Interviewer: The target is bacterial adenosylhomocysteine nucleosidase, with this sequence: MRKLIITPMKEELEFLLQSCTKAEFYAKSAMVGRLPVVRIPDLDVTLARGGLGKVQFAVQTQHLLDTCSDWDLIVCTGAAGALADEVSVGDVVVATTTVEHDYNNKFNKRALPKFDGAQAAIADLKSVSYSTDTFNVHFGPIASGDEDVVETERKRMLHESTGALAVAWEGAGGAKACAFSRIPFVEIRGVTDTADHNAASDFEDNLGVAMNNLAALIISWINQA

The starting minibinder is: MIMNAERARKIRNAFLSILFDIVDLLIETTSEEDRERYEEMYEIAVELWFYYDELYEKLRKKE

Folding the sequences together gives this model.
């Protein structure tokens, strides 16, 4: 099953690539259309950077989908802040659904847009054997919106309004591109912070650990699938 | 040797990082002159990225 794994930031991609290199997987440079990608042939994985924010991420994802038609699953991955108390820094959250929290239609009251993750991918991820001594894997909603969540009150409001375990920016952008193109999608995030006033420094301090834990889960998933 | 597989891989990865930065510059610029400059930079960086990728491939097979 050919997976396209897209991170918003180059640093996120670089940590995933480093994890693949440490696991002794060969990485090959390629272009898909106008975008550089890294292929990991033994995993049947392609790593790409989608850009920061829902709009750029959607545009670059759609470009990758249109230029190459043989993707079986699109994985949006990267950092997130915890919204739920049971989610700790270093944990991984698999989105059962991606909820676009910043689609604020005030003229007509509507439920927030929701994009379910691919059920086969979620079922596989629930069955993956991995070491739980260092981090936990949670399954539940992830909130998506172009907003740094750095205040406890905003964190509480988002958790209550979305039910989400974690918050990040780009998931709905990737989900929309995949829905438009009719390709299976899943969002998987590594938790770097608790979405409070310490979020910026925690993000910087914990990005490496969170991305390494995420990579360990992904590699185990691919090897056991 | 002065050049080895590990060194080639690191240089290749440095050009990948530069390519991502140039993609963002191409999206953000509103100047036609700057856009033309960034397109030139992108083409050169892509060529260097592939050069070191091929060099890495060649050297890792020997090691």
């Amino acid at each position: 099953m050919r997976k396209l794994i897209i991170t918003p930031m180059k640093e996120e991609l670089e940590f995933l690539l480093q994890s693949c290199t440490k696991a002794e997987f060969y990485a090959k440079s390629a272009m898909v259309g106008r975008l550089p990608v890294v292929r990991i042939p033994d995993l049947d994985v392609t790593l790409a950077r989608g850009g920061l924010g829902k709009v750029q991420f959607a545009v670059q994802t759609q470009h990758l989908l249109d230029t190459c038609s043989d993707w079986d699953l699109i994985v949006c991955t990267g950092a997130a802040g915890a919204l739920a108390d049971e989610v700790s820094v270093g944990d991984v959250v698999v989105a059962t659904t991606t909820v676009e929290h910043d689609y604020n239609n005030k003229f007509n009251k509507r439920a927030l847009p929701k994009f379910d993750g691919a059920q086969a991918a979620i079922a596989d991820l629930k069955s993956v054997s991995y070491s739980t001594d260092t981090f936990n894997v949670h399954f539940g909603p992830i909130a998506s919106g172009d907003e740094d969540v750095v205040e406890t009150e905003r964190k509480r409001m988002l958790h209550e309004s979305t039910g989400a375990l974690a918050v990040a920016w780009e998931g709905a952008g990737g989900a929309k591109a995949c829905a438009f193109s009719r390709i299976p999608f899943v969002e998987i995030r590594g938790v770097t912070d608790t979405a409070d006033h310490n979020a910026a420094s925690d993000f910087e301090d914990n990005l490496g650990v969170a991305m390494n834990n995420l990579a360990a889960l992904i590699i185990s998933w691919i090897n056991q699938a | 040797m002065i050049m080895n597989a590990e060194r080639a891989r690191k240089i290749r990865n440095a050009f990948l990082s530069i390519l991502f930065d140039i993609v963002d510059l191409l999206i953000e610029t509103t100047s036609e002159e700057d856009r033309e400059r960034y397109e030139e930079m992108y083409e050169i960086a892509v060529e260097l990225w592939f050069y070191y990728d091929e060099l890495y491939e060649k050297l890792r097979k020997k090691e």

All structures and outcomes discussed here are computed predictions, not measurements.

What happens when binder Arg60 goes to Leu?

Designer: The prediction is essentially unchanged. Both side chains rest against target Tyr26 from the end of the binder's second helix, although binder Glu57 loses its hydrogen bond to that tyrosine. A charge at position 60 seems dispensable. The starting design remains the reference, meaning the best so far.

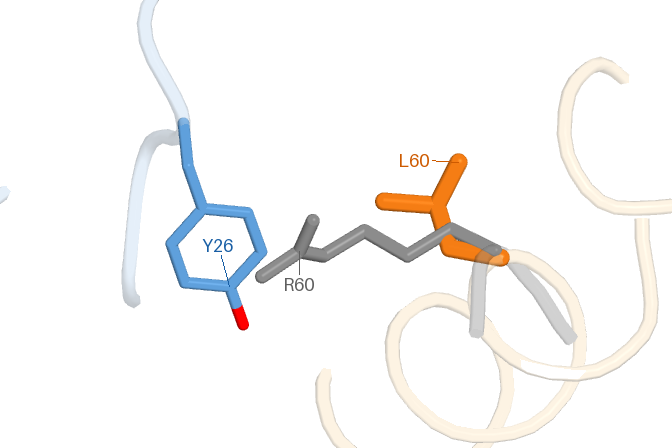
Binder Arg60 to Leu beside target Tyr26, with the old side chain gray, the new one orange and the target blue. Only one of the repeated predictions is pictured each time, with dashes for its possible hydrogen bonds; the text goes by what most predictions agree on, which may be fewer bonds.

Interviewer: What about Ser17 to Trp, Arg37 to Met and Val46 to Lys in the binder?

Designer: This variant comes out ahead in the prediction and becomes the reference. In the first helix, Ser17 hydrogen-bonds to target Lys10 and Glu14, whereas Trp lies across those residues and Leu13. In the second, position 37 has no lasting target contact either way, and Lys46 meets target Met31 as Val does. Binder Ile27 also reaches target Gln60. Burying more surface may help, but no replacement can be credited alone.

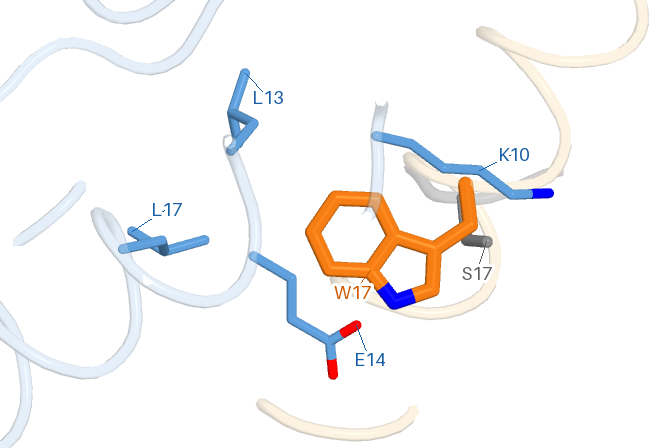
Binder Ser17 to Trp, with target Lys10, Leu13, Glu14 and Leu17.

Interviewer: How does binder Asp21 to Glu fare?

Designer: It is predicted to destabilize the complex, so Asp stays. Either acid forms a salt bridge with target Lys10. However, binder Trp17 trades target Leu13 for Glu11, binder Arg9 leaves target Thr21, and binder Arg12 loses its hydrogen bond to the target's Ala27 backbone. Accommodating the longer acid may shift the first helix.

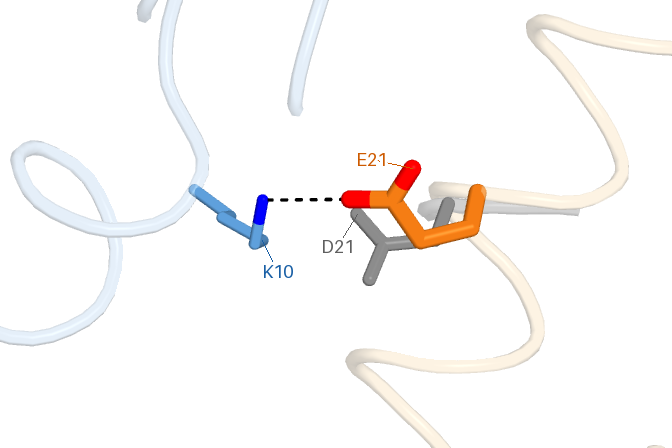
Binder Asp21 to Glu beside target Lys10.

Interviewer: Suppose the binder takes Trp17 to Ser, Glu40 to Ala and Trp49 to Phe.

Designer: That comes out level, and the reference stands. Ser17 recovers its hydrogen bonds, while position 40 has no stable partner on the target. Trp49 hydrogen-bonds to target Ser29 and covers Ser29, Ala30, Met31 and Pro36; the smaller Phe only leans on Ser29. New contacts from binder Leu16 to target Val38 and binder Asp53 to target Lys28 may compensate.

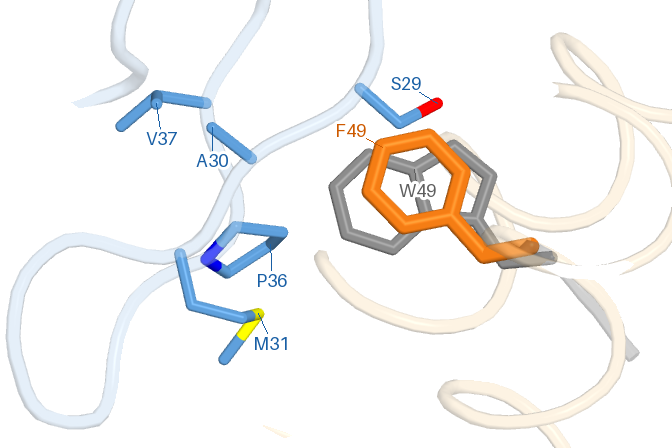
Binder Trp49 to Phe, with target Ser29, Ala30, Met31, Pro36 and Val37.

Interviewer: And binder Trp17 to Ser and Trp49 to Phe, now with Met37 to Lys and Lys62 to Glu?

Designer: Again the prediction hardly moves, and nothing is kept. Ser17 and Phe49 behave as before, and positions 37 and 62 make no sustained target contact. Since both variants give up Trp17 without a net cost, that ring does not appear essential.

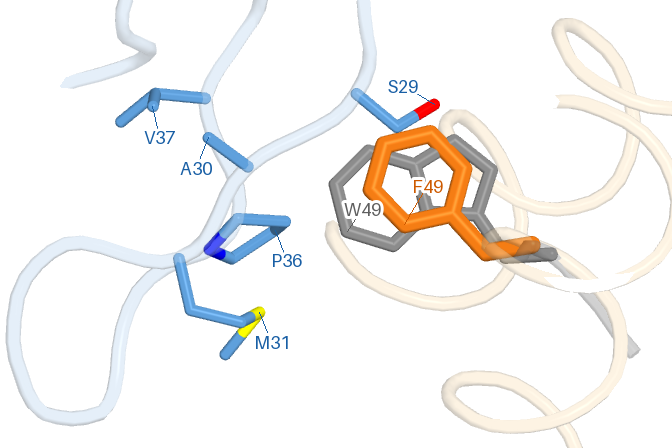
Binder Trp49 to Phe near target Ser29, Met31 and Pro36.

Interviewer: What does binder Arg9 to Met do?

Designer: It is predicted to stabilize the complex and joins the reference. Both side chains reach from the first helix to target Thr21, and elsewhere binder Asp53 gains a salt bridge with target Lys28. An uncharged, flexible chain may suit the threonine's methyl group better, though the local contacts do not settle the reason.

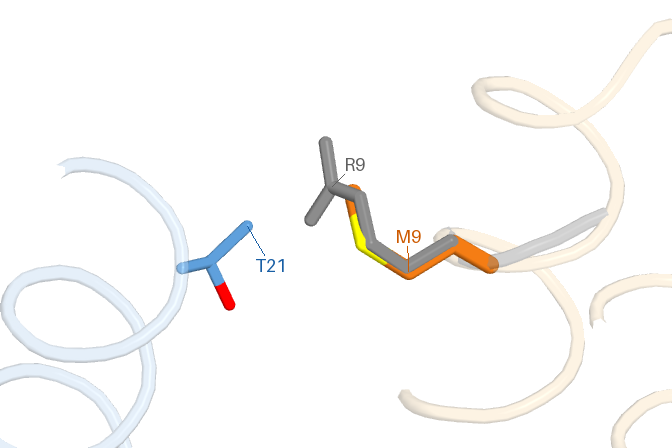
Binder Arg9 to Met beside target Thr21.

Interviewer: How about binder Trp49 to Tyr?

Designer: The result is about even, so Trp stays. Tyr retains the contact and hydrogen bond with target Ser29, gives up Ala30, Met31 and Pro36, and hydrogen-bonds to the target's Val37 backbone. The polar gain plausibly offsets the smaller covered surface.

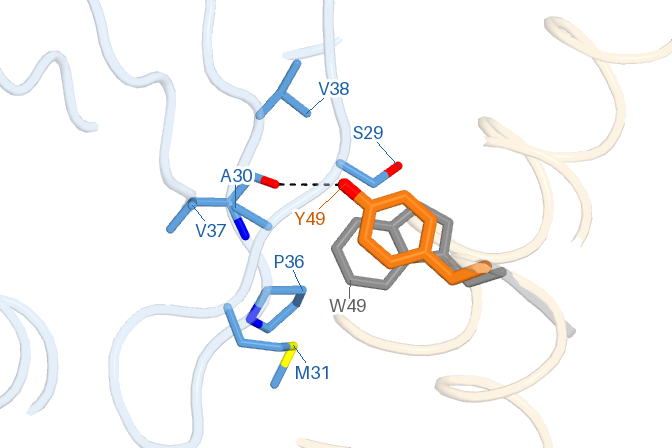
Binder Trp49 to Tyr, with target Ser29, Met31, Pro36 and Val37.

Interviewer: Take binder Met9 to Arg, Trp17 to Asp, Phe20 to Leu and Tyr56 to Asp together.

Designer: They come out far behind in the prediction. Phe20 sits among target Lys10, Leu13, Pro36 and Arg49, and Leu loses the nonpolar partners, Leu13 and Pro36. Asp17 pairs with target Lys10 but brings a negative charge close to Glu14. Arg9 no longer holds target Thr21, and Asp56 loses target Tyr26. Poorer packing and charge repulsion probably both contribute.

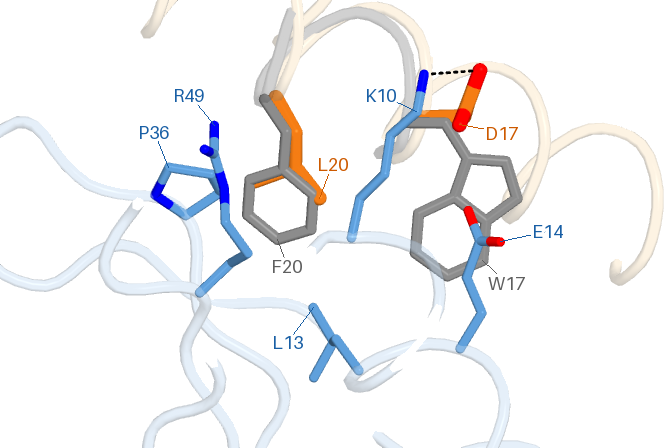
Binder Phe20 to Leu and Trp17 to Asp, with target Lys10, Leu13, Glu14, Pro36 and Arg49.

Interviewer: What follows from binder Ile27 to Leu?

Designer: There is no appreciable predicted change, and Ile is retained. Either isomer lies against target Gln56, suggesting that this first-helix site is indifferent to where the chain branches.

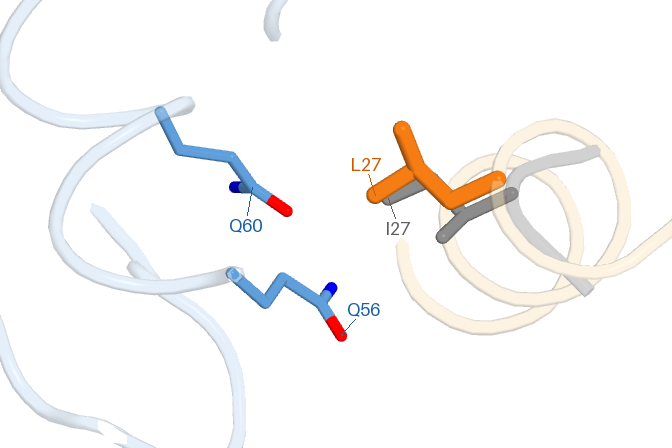
Binder Ile27 to Leu, with target Gln56 and Gln60.

Interviewer: And binder Tyr42 to Gln?

Designer: That is predicted to destabilize the complex severely. From the second helix, Tyr presses against target Met31 and hydrogen-bonds to the backbone of Arg34, in a target loop. Gln only grazes Arg34, and binder Glu39 loses its salt bridge to that residue. Aromatic rings pair well with methionine, so losing the ring is a likely cause.

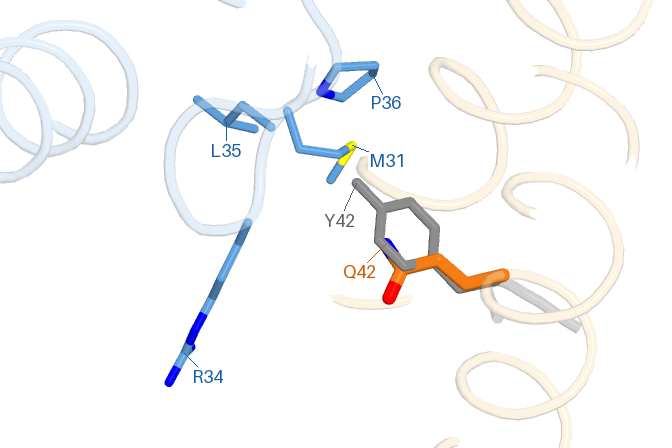
Binder Tyr42 to Gln, with target Met31, Arg34, Leu35 and Pro36.

Interviewer: What of binder Val23 to Ile, Tyr42 to Phe, Trp49 to Tyr and Glu57 to Asp?

Designer: The combination comes out ahead in the prediction and is the new reference. Position 23 switches from target Leu35 to Pro36, and Tyr49 again bonds to the target's Val37 backbone. Asp57 stays against target Tyr26, without Glu's hydrogen bond to it or salt bridge to Lys28. Phe42 keeps target Met31 but cannot bond to the Arg34 backbone, and the salt bridges from binder Glu39 and Asp53 disappear.

The source of the gain is not isolated, and Tyr49 alone is neutral. Still, set beside Gln42, this suggests that the ring at 42 matters more than its hydroxyl.

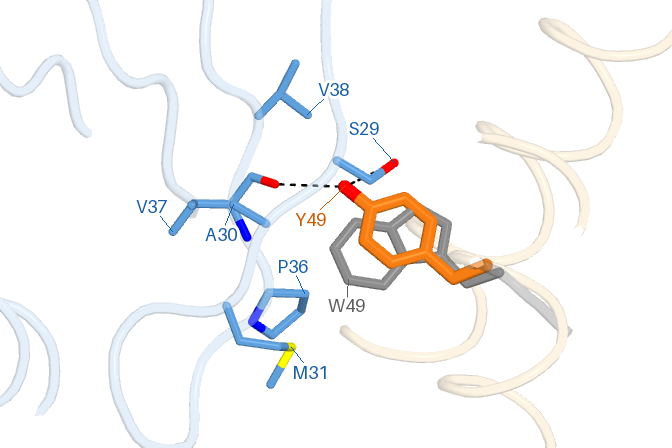
Binder Trp49 to Tyr near target Ser29, Pro36, Val37 and Val38.

Interviewer: How do binder Arg12 to Glu, Phe42 to Tyr and Tyr49 to Met compare?

Designer: The prediction puts them far behind. Glu12 keeps Arg's hydrogen bond to target Ser29 but loses the Ala27 backbone. Met49 touches target Ser29 and Pro36 without Tyr's hydrogen bonds, and binder Asp53 also loses a bond to Ser29. Tyr42 exchanges target Met31 for the Arg34 backbone. The binder's Glu39 and Asp53 salt bridges return, apparently too little to offset the losses around the target's strands.

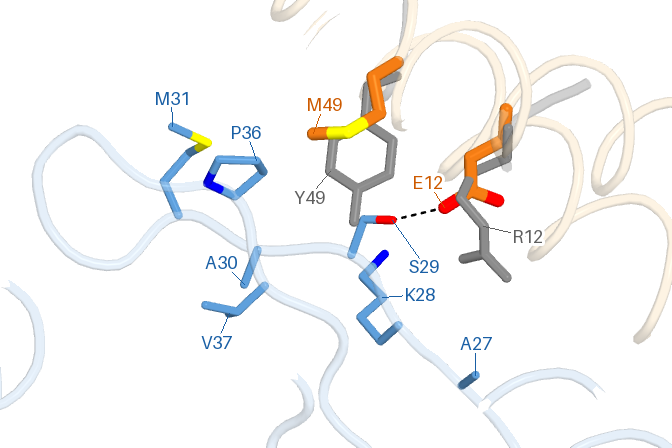
Binder Tyr49 to Met and Arg12 to Glu, with target Ala27, Ser29, Pro36 and Val37.

Interviewer: Consider binder Arg12 to Lys, Leu19 to Val, Ile23 to Phe and Asp24 to Glu.

Designer: These are predicted to destabilize the complex greatly. The binder cannot be placed reliably, so its new contacts are unknown. In the reference, Leu19 and Ile23 meet target Pro36, while Asp24 forms a salt bridge with target Arg49 and a hydrogen bond with Gln56. Each replacement preserves charge or nonpolar character, which hints that size and shape matter along this helix.

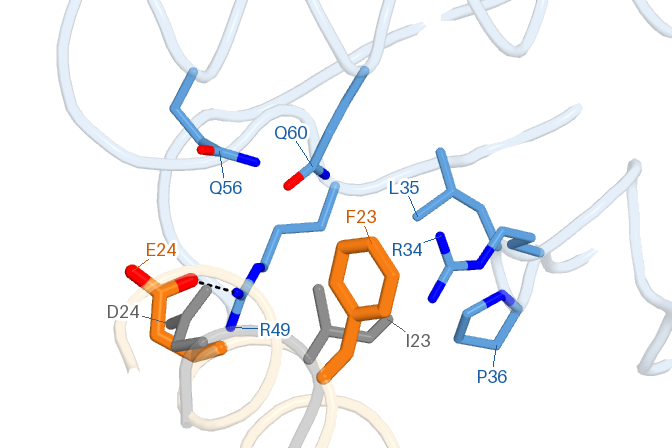
Binder Ile23 to Phe and Asp24 to Glu, with target Leu35, Pro36, Arg49 and Gln56.

Interviewer: What about binder Asn13 to Glu, Leu19 to Tyr, Asp21 to Asn and Asp57 to Ser?

Designer: This variant falls far behind in the prediction, also without a trustworthy bound arrangement. In the reference, Asn13 just brushes target Leu17, and Asp57 rests on target Tyr26. Tyr19 might crowd target Pro36, and neutral Asn21 cannot form the salt bridge to target Lys10, but these are only possible explanations.

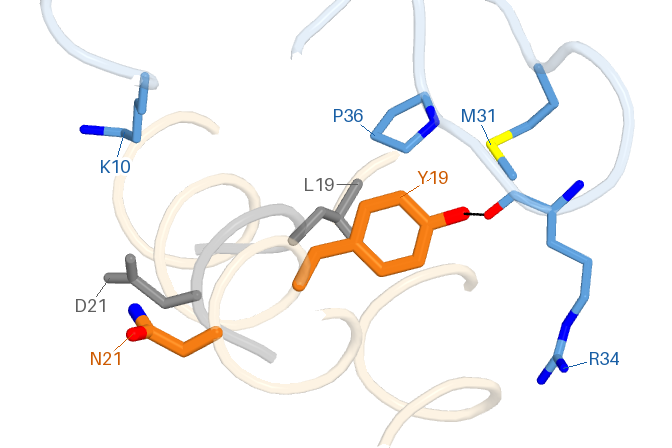
Binder Leu19 to Tyr and Asp21 to Asn, with target Lys10, Met31, Arg34 and Pro36.

Interviewer: And binder Phe50 to Leu by itself?

Designer: It comes out behind in the prediction. The Phe ring extends from the second helix over target Ser29, Ala30 and Met31, which Leu scarcely reaches. Binder Tyr49 picks up target Pro36 and binder Asp53 pairs with target Lys28, yet the strand seems to need the broad, flat side chain.

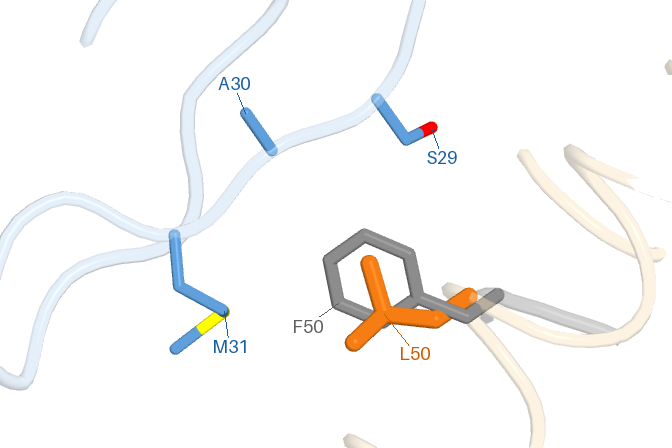
Binder Phe50 to Leu, with target Ser29, Ala30 and Met31.

Interviewer: What if binder Phe50 to Leu comes with Arg12 to Ser and Tyr49 to Thr?

Designer: That too is predicted to destabilize the complex. The smaller side chains merely skim the target around Ser29, and the hydrogen bonds of Arg12 and Tyr49 vanish. Binder Met9 and Phe42 also separate from target Thr21 and Met31, respectively. Salt bridges regained by binder Glu39 and Asp53 do not appear to make up for the looser fit.

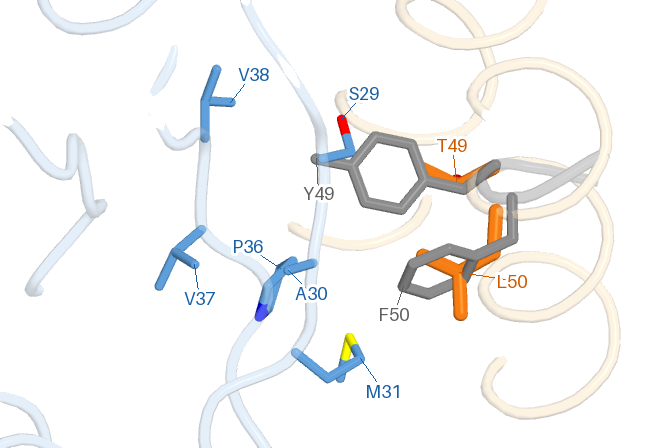
Binder Phe50 to Leu and Tyr49 to Thr, with target Ser29, Ala30, Met31 and Val37.

Interviewer: How does the binder fare with Arg12 to Lys, Leu16 to Lys, Phe20 to Trp and Phe50 to Met?

Designer: It lands far behind in the prediction. Trp20 keeps Phe's partners, but Lys16 abandons target Pro36 for a salt bridge with Glu14, and binder Ile23 slips from target Pro36 to Leu35. Lys12 bonds to target Ser29 without reaching the Ala27 backbone, and Met50 has only a glancing contact with target Met31. I suspect that the lost nonpolar packing outweighs the new charge pairing.

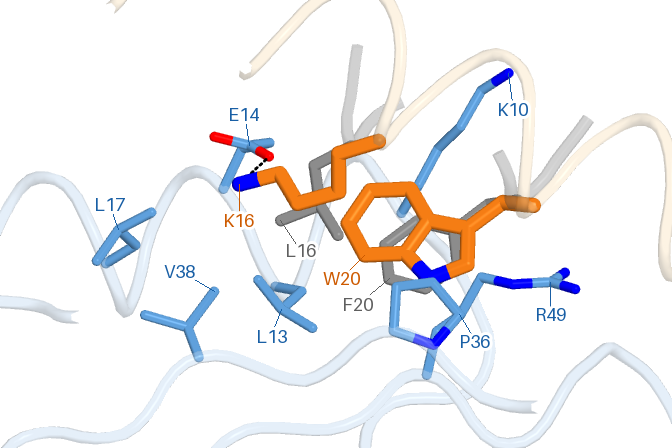
Binder Phe20 to Trp and Leu16 to Lys, with target Lys10, Leu13, Glu14, Pro36 and Arg49.

Interviewer: And binder Arg12 to Gln, Leu16 to Trp, Phe20 to Trp and Ile23 to Asp?

Designer: Together they are predicted to destabilize the complex sharply, and no dependable placement emerges. Leu16, Phe20 and Ile23 all meet target Pro36 in the reference. The tryptophans could overfill that space, while Asp would put a charge against a nonpolar ring, though there are no reliable contacts to confirm this.

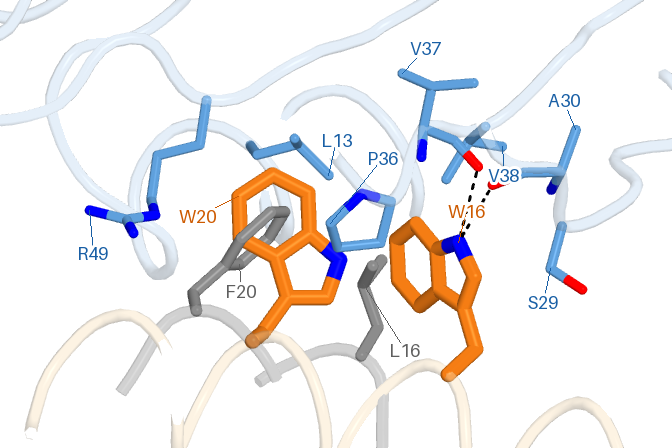
Binder Phe20 to Trp and Leu16 to Trp, with target Leu13, Pro36, Val38 and Arg49.

Interviewer: Which design is best overall?

Designer: It is the reference carrying Arg9 to Met, Ser17 to Trp, Val23 to Ile, Arg37 to Met, Tyr42 to Phe, Val46 to Lys, Trp49 to Tyr and Glu57 to Asp. It comes out far ahead of the start in the prediction, with a confidently modelled interface. Its sequence is: MIMNAERAMKIRNAFLWILFDIIDLLIETTSEEDREMYEEMFEIAKELYFYYDELYDKLRKKE

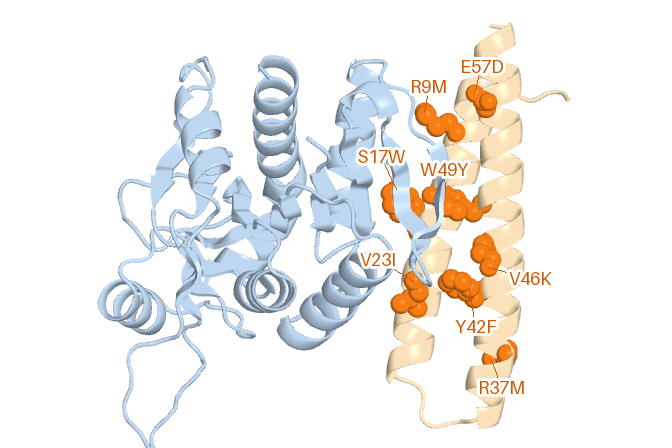
The whole final complex, with the target pale blue, the binder pale orange and side chains that differ from the start as orange spheres.

Interviewer: What does this target want from a binder?

Designer: On the binder's first helix, the predictions favor nonpolar Leu16, Leu19, Phe20 and Ile23 around target Pro36. Beside them, Arg12 bonds to target Ala27 and Ser29, and Asp24 pairs with target Arg49. That evidence comes from combined replacements. Single replacements support Met over Arg at binder position 9, against target Thr21, and the shorter acid at 21, facing target Lys10.

On the second helix, they favor aromatic rings at 42 and 50, over the target strand from Ser29 to Met31, with binder Asp53 hydrogen-bonded to Ser29. Position 49 accepts Trp or Tyr, and Phe in combination. Binder positions 27 and 60 tolerate Leu, and either Trp or Ser can serve at 17.

The predictions argue against giving up the rings at 42 and 50, and against combinations that add charge or bulk around target Pro36 or strip hydrogen bonds near target Ser29. Extra salt bridges do not rescue the variants that lose this close fit.